The target is a CENP-V/GFA domain-containing protein from Mycosphaerellales.

Target sequence: MPMTATCHCGSISITAPHLPAYINDCQCGVCHRYGGAWGYYTVDEVSIDRREGASTKKYIWGDRECEFHFCEQCGGVVFWWPTEKGLAKSREMGVNTRMVDPGLLLRVERRWTFVD

Starting nanobody, numbered sequentially along the chain: QVQLVETGGGLVQPGGSLKLSCAASGSISSFNLVGWYRQAPGKQRELVATMYRNGATYSEDSVKGRFTISRDNAKNTVYLQMNSLKPEDTAVYYCNAMSLEDFPEQYWGQGTQVTVSS

Backbone model:
Amino acid sequence: MPMTATCHCGSISITAPHLPAYINDCQCGVCHRYGGAWGYYTVDEVSIDRREGASTKKYIWGDRECEFHFCEQCGGVVFWWPTEKGLAKSREMGVNTRMVDPGLLLRVERRWTFVD
Amino acid sequence: QVQLVETGGGLVQPGGSLKLSCAASGSISSFNLVGWYRQAPGKQRELVATMYRNGATYSEDSVKGRFTISRDNAKNTVYLQMNSLKPEDTAVYYCNAMSLEDFPEQYWGQGTQVTVSS
Repeated sequence: MPMTATCHCGSISITAPHLPAYINDCQCGVCHRYGGAWGYYTVDEVSIDRREGASTKKYIWGDRECEFHFCEQCGGVVFWWPTEKGLAKSREMGVNTRMVDPGLLLRVERRWTFVD
Repeated sequence: QVQLVETGGGLVQPGGSLKLSCAASGSISSFNLVGWYRQAPGKQRELVATMYRNGATYSEDSVKGRFTISRDNAKNTVYLQMNSLKPEDTAVYYCNAMSLEDFPEQYWGQGTQVTVSS
């Protein structure tokens, strides 16, 4: 069952082929402030779509292996993507399940990660 | 939009070799990654080999030492040299390119069939 995450204004969406194995409610400094609740996939599994003229801004911090993408119009953080540096280590990316219809996620395991 | 077209697939006996080509409609030197994936019937698509903009390469363990990714920037073409082919390598092979400039973009070819007959 495909899962689609969409920012509130509808300009940016990302579709994954299935629900995540679990949702990581990451409590690191960046993620807890964003409200990031991640479903993990590889970059080849997902499809990103945008309305004509729409885009995201990106925020890169720390080890600079991840870039967090938020919608330029409504500010919603939809996904993180590996940077070029990050891609040398892993093809993993994260979909922010806060941007998914919560009714679809009722039976998905939630985990809490406390790092650094 | 960038278009990717794979060629060079075909039928080959075990132990044989093939060289796949992926021609791009735009400059391949502008991509952060280019690479090859494969998908066997009933299986998920899997990474085979990738090349970063700086020229560094990665190959999955199942093909390491047998498959080599390369590129020719002047011809805007990515290659996959496949040696010592096994029946397990039978799949549709896809070219992939990724740009990370302002917004992550991925491009896929339509694929080329490789069949290794037993």

All structures and outcomes here are model predictions, and none has been checked by experiment.

## Variant 1: Y52F + L100I

In the binder's CDR2, Y52 rests against target L87 and A88 and hydrogen-bonds to the L87 backbone. In CDR3, L100 touches target E84 and L87, and its backbone bonds to target K58. Y52F + L100I is predicted to improve binding, and becomes the parent.

F52 gives up the hydrogen bond but adds contact with E84, while I100 keeps its backbone bond and trades L87 for target T83. This helical patch may need nonpolar cover more than a hydroxyl, though neither swap can be credited alone.

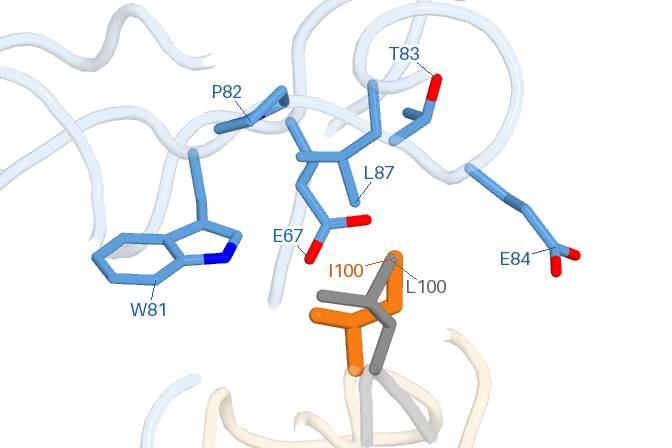
L100I near target T83, E84 and L87, with the old side chain gray, the new one orange and target residues blue. These views use one predicted model apiece and draw its polar contacts as dashes; some don't hold up in repeat predictions, and the text doesn't count them.

## Variant 2: F52L + P104N

Binder F52 covers target E84, L87 and A88, while P104 in CDR3 nestles among target I48, H69, F79 and W81. Relative to the parent, F52L + P104N seems to strongly disfavor complex formation in the model.

The binder shifts, leaving L52 with only E84 and N104 grazing target V46, S47 and I48. A polar amide is probably a poor substitute for proline in this largely aromatic pocket. The parent stays.

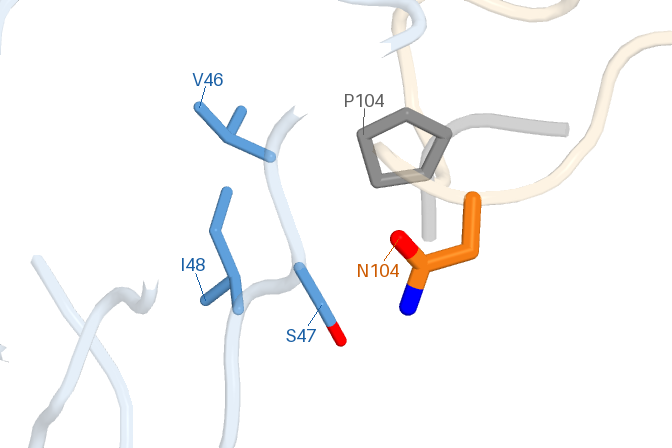
P104N beside target V46, S47 and I48, with the two designs superimposed.

## Variant 3: I100F + P104I

Binder I100 lies against target T83 and E84, and P104 fills the aromatic pocket. Should I100F + P104I be adopted, the target is expected to be held more weakly, so neither swap is kept.

I104 retains proline's partners, and F100 also reaches target W81 and L87. However, binder F52 loses E84 and A88, and binder E101 comes close to the like-charged target E84. The bulky ring may displace its neighbors, and the loop may miss proline's rigidity.

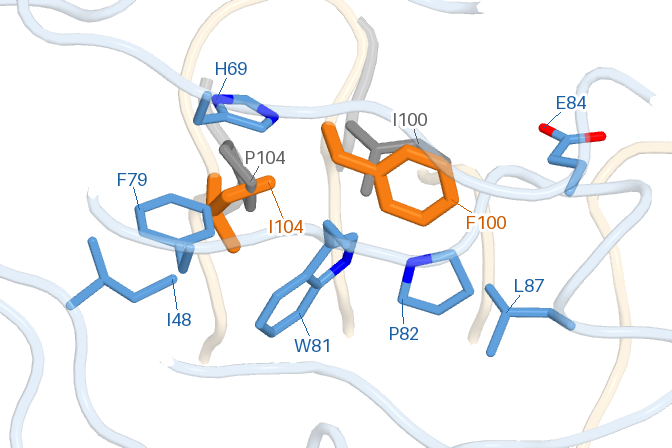
I100F + P104I among target I48, F79, W81, E84 and L87.

## Variant 4: F52Y + E101W

Binder F52 sits on the target's E84–A88 helix, while E101 in CDR3 bonds to target K58 through its backbone. If F52Y + E101W is applied, predicted binding goes down, and the parent is retained.

Y52 recovers its hydrogen bond to the target L87 backbone but leaves E84, and binder L33 loses L87. W101 keeps the backbone bond without finding anything for its ring. Restoring the hydroxyl, exposing a large hydrophobic group, or both could be responsible.

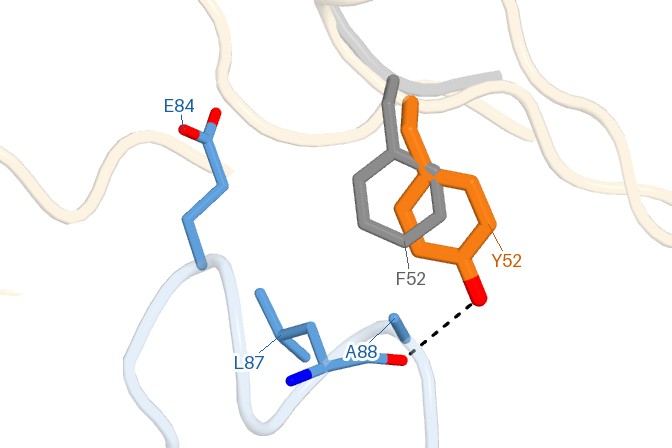
F52Y next to target E84, L87 and A88.

## Variant 5: F52D + P104L

Binder F52 covers target L87 and its neighbors, and P104 sits against target F79 and W81. The F52D + P104L variant is predicted to bind far less avidly than the parent, and is discarded.

The model cannot place it reliably, so there are no new contacts to interpret. Aspartate would plausibly be unwelcome between nonpolar L87 and acidic E84, and leucine lacks proline's compact ring.

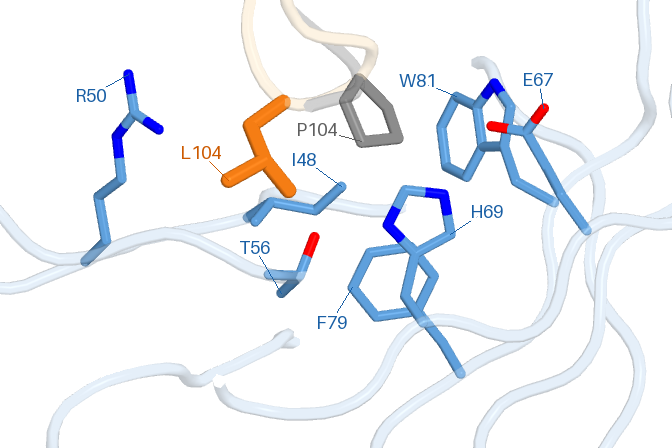
P104L with target I48, H69, F79 and W81.

## Variant 6: F52A + F103N

Binder F52 leans on the target helix, while F103 in CDR3 lies across target I48, R50 and T56. F52A + F103N weakens computed binding and is not carried forward.

A52 makes no lasting contact. N103 touches target R50 and S55 and hydrogen-bonds to T56, but leaves I48. The new polar bonds apparently cannot make up for removing both aromatic rings.

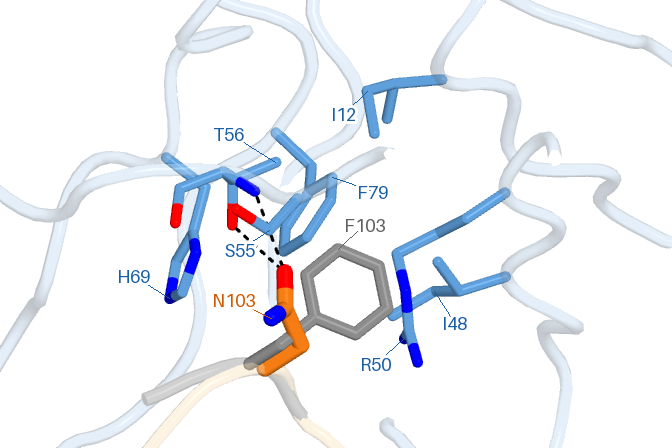
F103N near target I48, R50, S55 and T56.

## Variant 7: Y58K + F103I

Binder Y58 in CDR2 has no stable target contact, and F103 rests on target I48, R50 and T56. Relative to the parent, Y58K + F103I seems to favor complex formation in the model, making this the new parent.

I103 keeps those partners and adds target I12, while the binder's new K58 only brushes target A88. Binder N32 gains contact with target E84 as F52 loses it. A branched aliphatic side chain may fit the target's isoleucines better than a flat ring, although the lysine could also contribute.

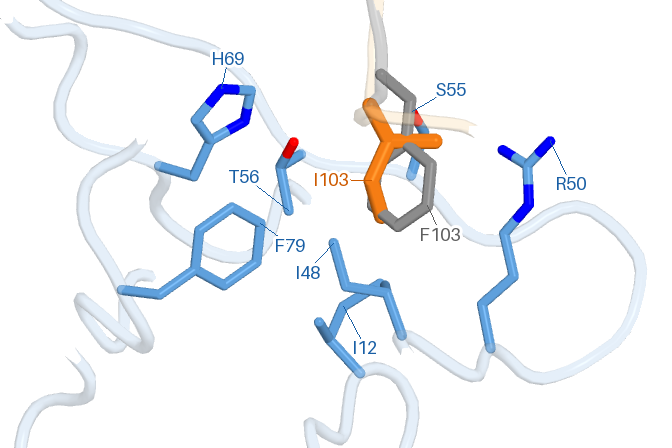
F103I among target I12, I48, R50 and T56.

## Variant 8: R53S + D102G

Binder R53 in CDR2 forms a salt bridge with target E84, while D102 in CDR3 only skims target K58, E67 and H69. Should R53S + D102G be adopted, the target is expected to be held about equally tightly, so the parent stands.

S53 hydrogen-bonds to E84 through both backbone and side chain, which may compensate for the salt bridge. G102 remains as peripheral as the aspartate was.

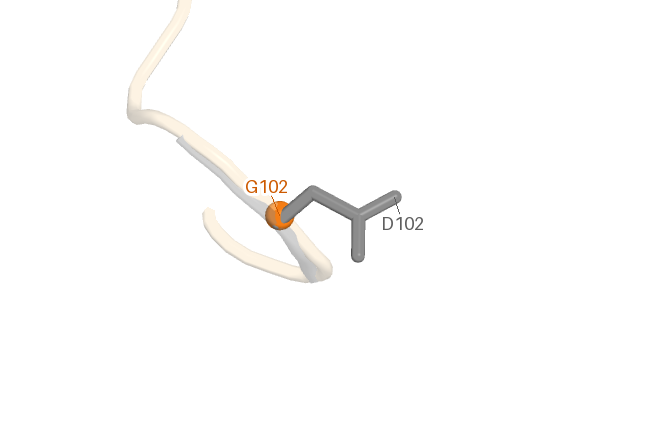
D102G, with no target residue close enough to be drawn.

## Variant 9: I100L + D102G

Binder I100 contacts target T83 and E84, and D102 sits at the edge of the interface. If I100L + D102G is applied, predicted binding stays roughly flat, and the parent is unchanged.

L100 keeps isoleucine's contacts. Binder E101 loses its backbone bond to target K58, while binder N32 gains a hydrogen bond to target E84. These small changes may offset each other.

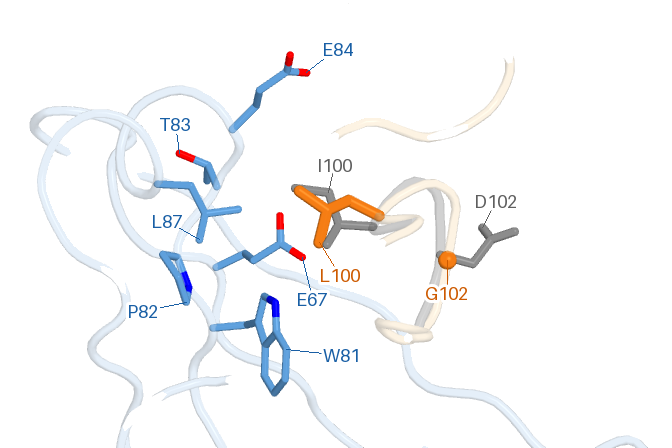
I100L + D102G, with target W81, T83, E84 and L87.

## Variant 10: I100F + Q106D

Binder I100 rests on target T83 and E84, while Q106 in CDR3 hydrogen-bonds to the backbone of target V43. The I100F + Q106D variant is likely, by the model's estimate, to bind much less avidly than the parent, and is dropped.

The shorter, acidic D106 loses hold of the target, and binder R45 loses its bond to the target D44 backbone. F100 again reaches W81 and L87, and again binder E101 approaches target E84. A lost hydrogen bond and charge repulsion may both count here.

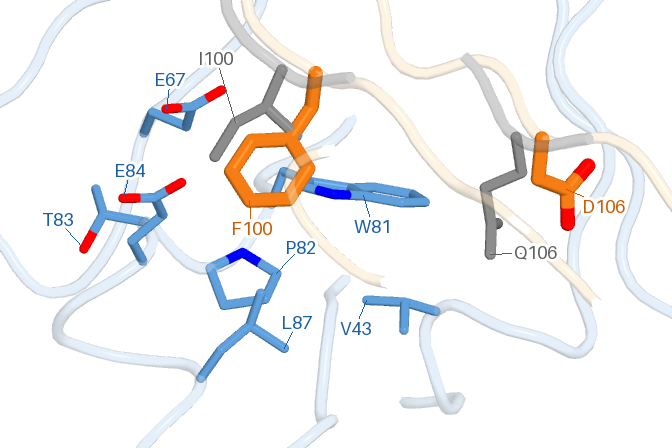
I100F + Q106D near target V43, W81, E84 and L87.

## Variant 11: R53S + I100L

Binder R53 pairs with the charge of target E84, and I100 touches both T83 and E84. R53S + I100L has little effect on predicted binding and does not replace the parent.

S53 again hydrogen-bonds to E84, while L100 lets go of T83 and binder E101 loses its bond to target K58. Binder L33 and F52 gain contact with E84, suggesting that this glutamate can be engaged in several comparable ways.

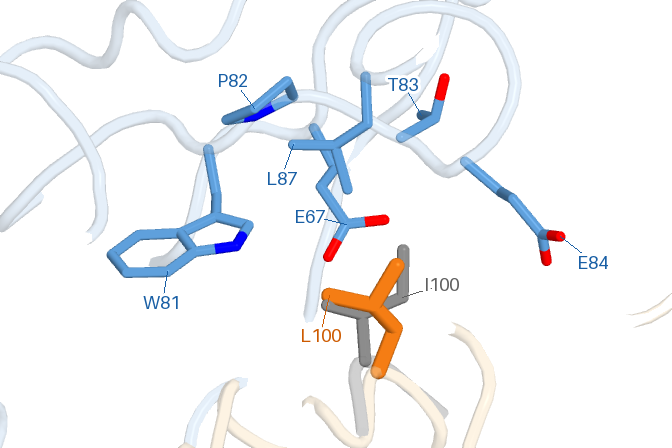
I100L beside target T83, E84 and L87.

## Variant 12: L33V + S99T

Binder L33 in CDR1 leans on target L87, whereas S99 in CDR3 has no consistent partner. Relative to the parent, L33V + S99T seems to leave modelled complex formation largely unaffected, and is not kept.

The shorter V33 just grazes target L87 and R91, T99 stays unengaged, and binder N32 gains a hydrogen bond to target E84. With binder F52 and M98 also covering L87 in the parent, L33 may be partly redundant.

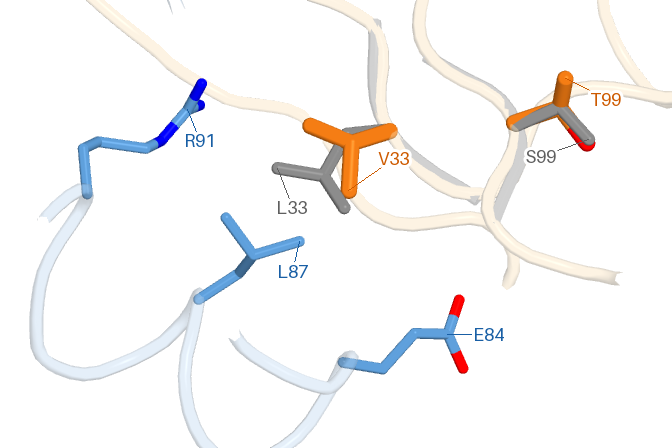
L33V + S99T, with target E84, L87 and R91.

## Variant 13: L33V + I100L

Binder L33 meets target L87, and I100 meets target T83 and E84. Should L33V + I100L be adopted, the target is predicted to be held about as tightly as before. The parent remains.

V33 makes only glancing contact, and L100 preserves isoleucine's partners. Binder N32 and R53 gain hydrogen bonds to target E84, perhaps balancing the one binder E101 loses to target K58.

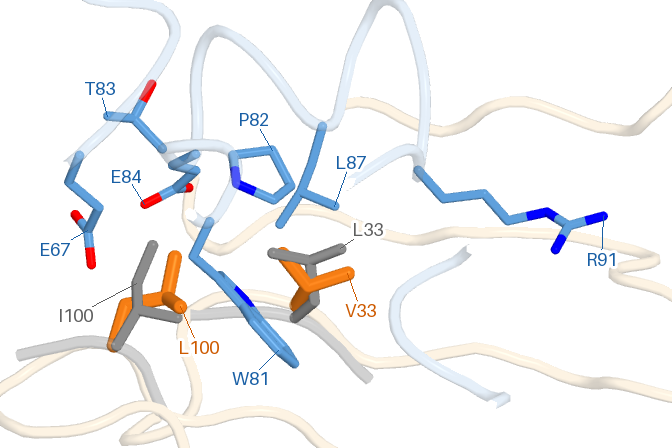
L33V + I100L near target T83, E84, L87 and R91.

## Variant 14: F52W + P104S

Binder F52 covers target L87 and A88, and P104 occupies the pocket lined by target I48, H69, F79 and W81. If F52W + P104S is applied, predicted binding goes down sharply, so both swaps are rejected.

No trustworthy binding arrangement emerges. Serine would probably leave the pocket underfilled and the loop looser, while tryptophan may be too large for its site.

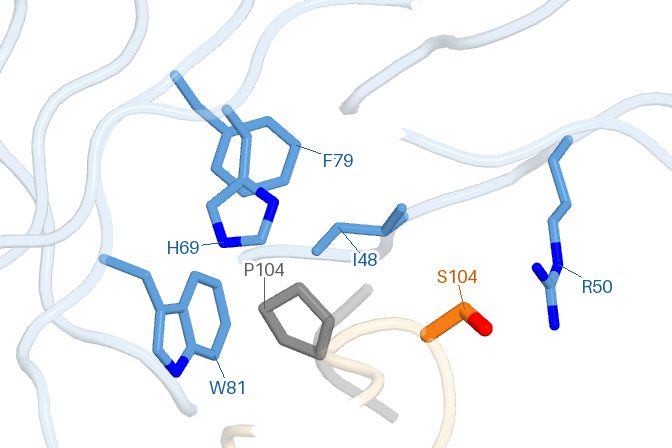
P104S with target I48, H69, F79 and W81, the two designs overlaid.

## Variant 15: I100P + P104L

Binder I100 bonds through its backbone to target K58, and P104 sits in the aromatic pocket. The I100P + P104L variant is expected to bind far less avidly than the parent, and is set aside.

Its position on the target is too uncertain to read contacts from. Adding one proline and removing another could reshape CDR3, moving both its backbone bonds and its side chains out of place.

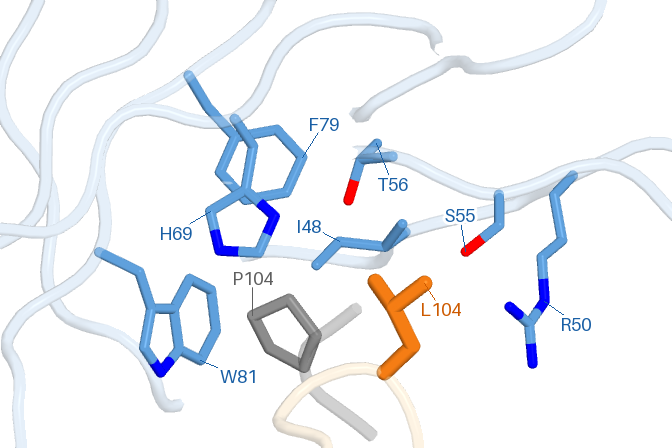
P104L near target I48, H69, F79 and W81.

## Variant 16: F52L + R53L

Binder F52 lies on target L87 and A88, and R53 makes the salt bridge to target E84. F52L + R53L leaves predicted binding about the same, and the parent is kept.

L52 holds the same partners, and both L53's backbone and binder N32 hydrogen-bond to E84, though binder T50 loses its bond to target R91. Leucine's acceptability at 52 here suggests that P104N caused most of the loss in variant 2.

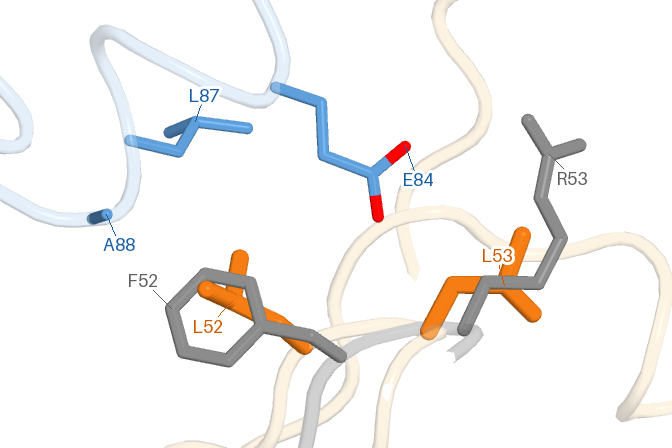
F52L + R53L against target E84, L87 and A88.

## What this target wants

The best design is variant 7, carrying Y52F + Y58K + L100I + F103I. It is predicted to bind far better than the starting nanobody, with a confidently modelled interface.

Final sequence: QVQLVETGGGLVQPGGSLKLSCAASGSISSFNLVGWYRQAPGKQRELVATMFRNGATKSEDSVKGRFTISRDNAKNTVYLQMNSLKPEDTAVYYCNAMSIEDIPEQYWGQGTQVTVSS

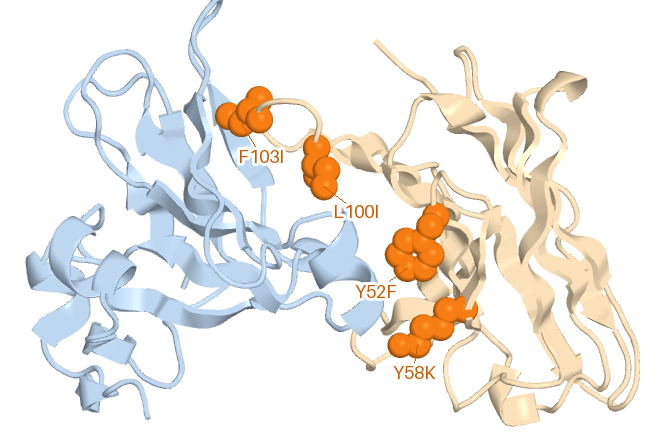
The whole final complex, with the target pale blue, the binder pale orange and side chains that differ from the start as orange spheres.

Since the swaps came in pairs, lessons about single positions are inferences. The predictions favor a CDR3 that lays nonpolar side chains on the target's strands. Keep binder P104 in the pocket of target I48, H69, F79 and W81, as every variant replacing it fared worse. Beside it, isoleucine at binder 103 suits target I12 and I48.

Along the target's E84–A88 helix, the predictions favor moderate hydrophobic bulk: phenylalanine or leucine at binder 52, and isoleucine or leucine at 100. They also support keeping binder Q106 bonded to the target V43 backbone. Binder E105's salt bridge to target R50 and W108's contact with target D44 are present in the best design but were never varied.

Binder positions 33, 53, 99 and 102 tolerate the swaps tried, and the salt bridge to target E84 appears replaceable by hydrogen bonds. The predictions argue against tiny, charged or very large side chains at binder 52, phenylalanine or proline at 100, tryptophan at 101, asparagine at 103 and aspartate at 106.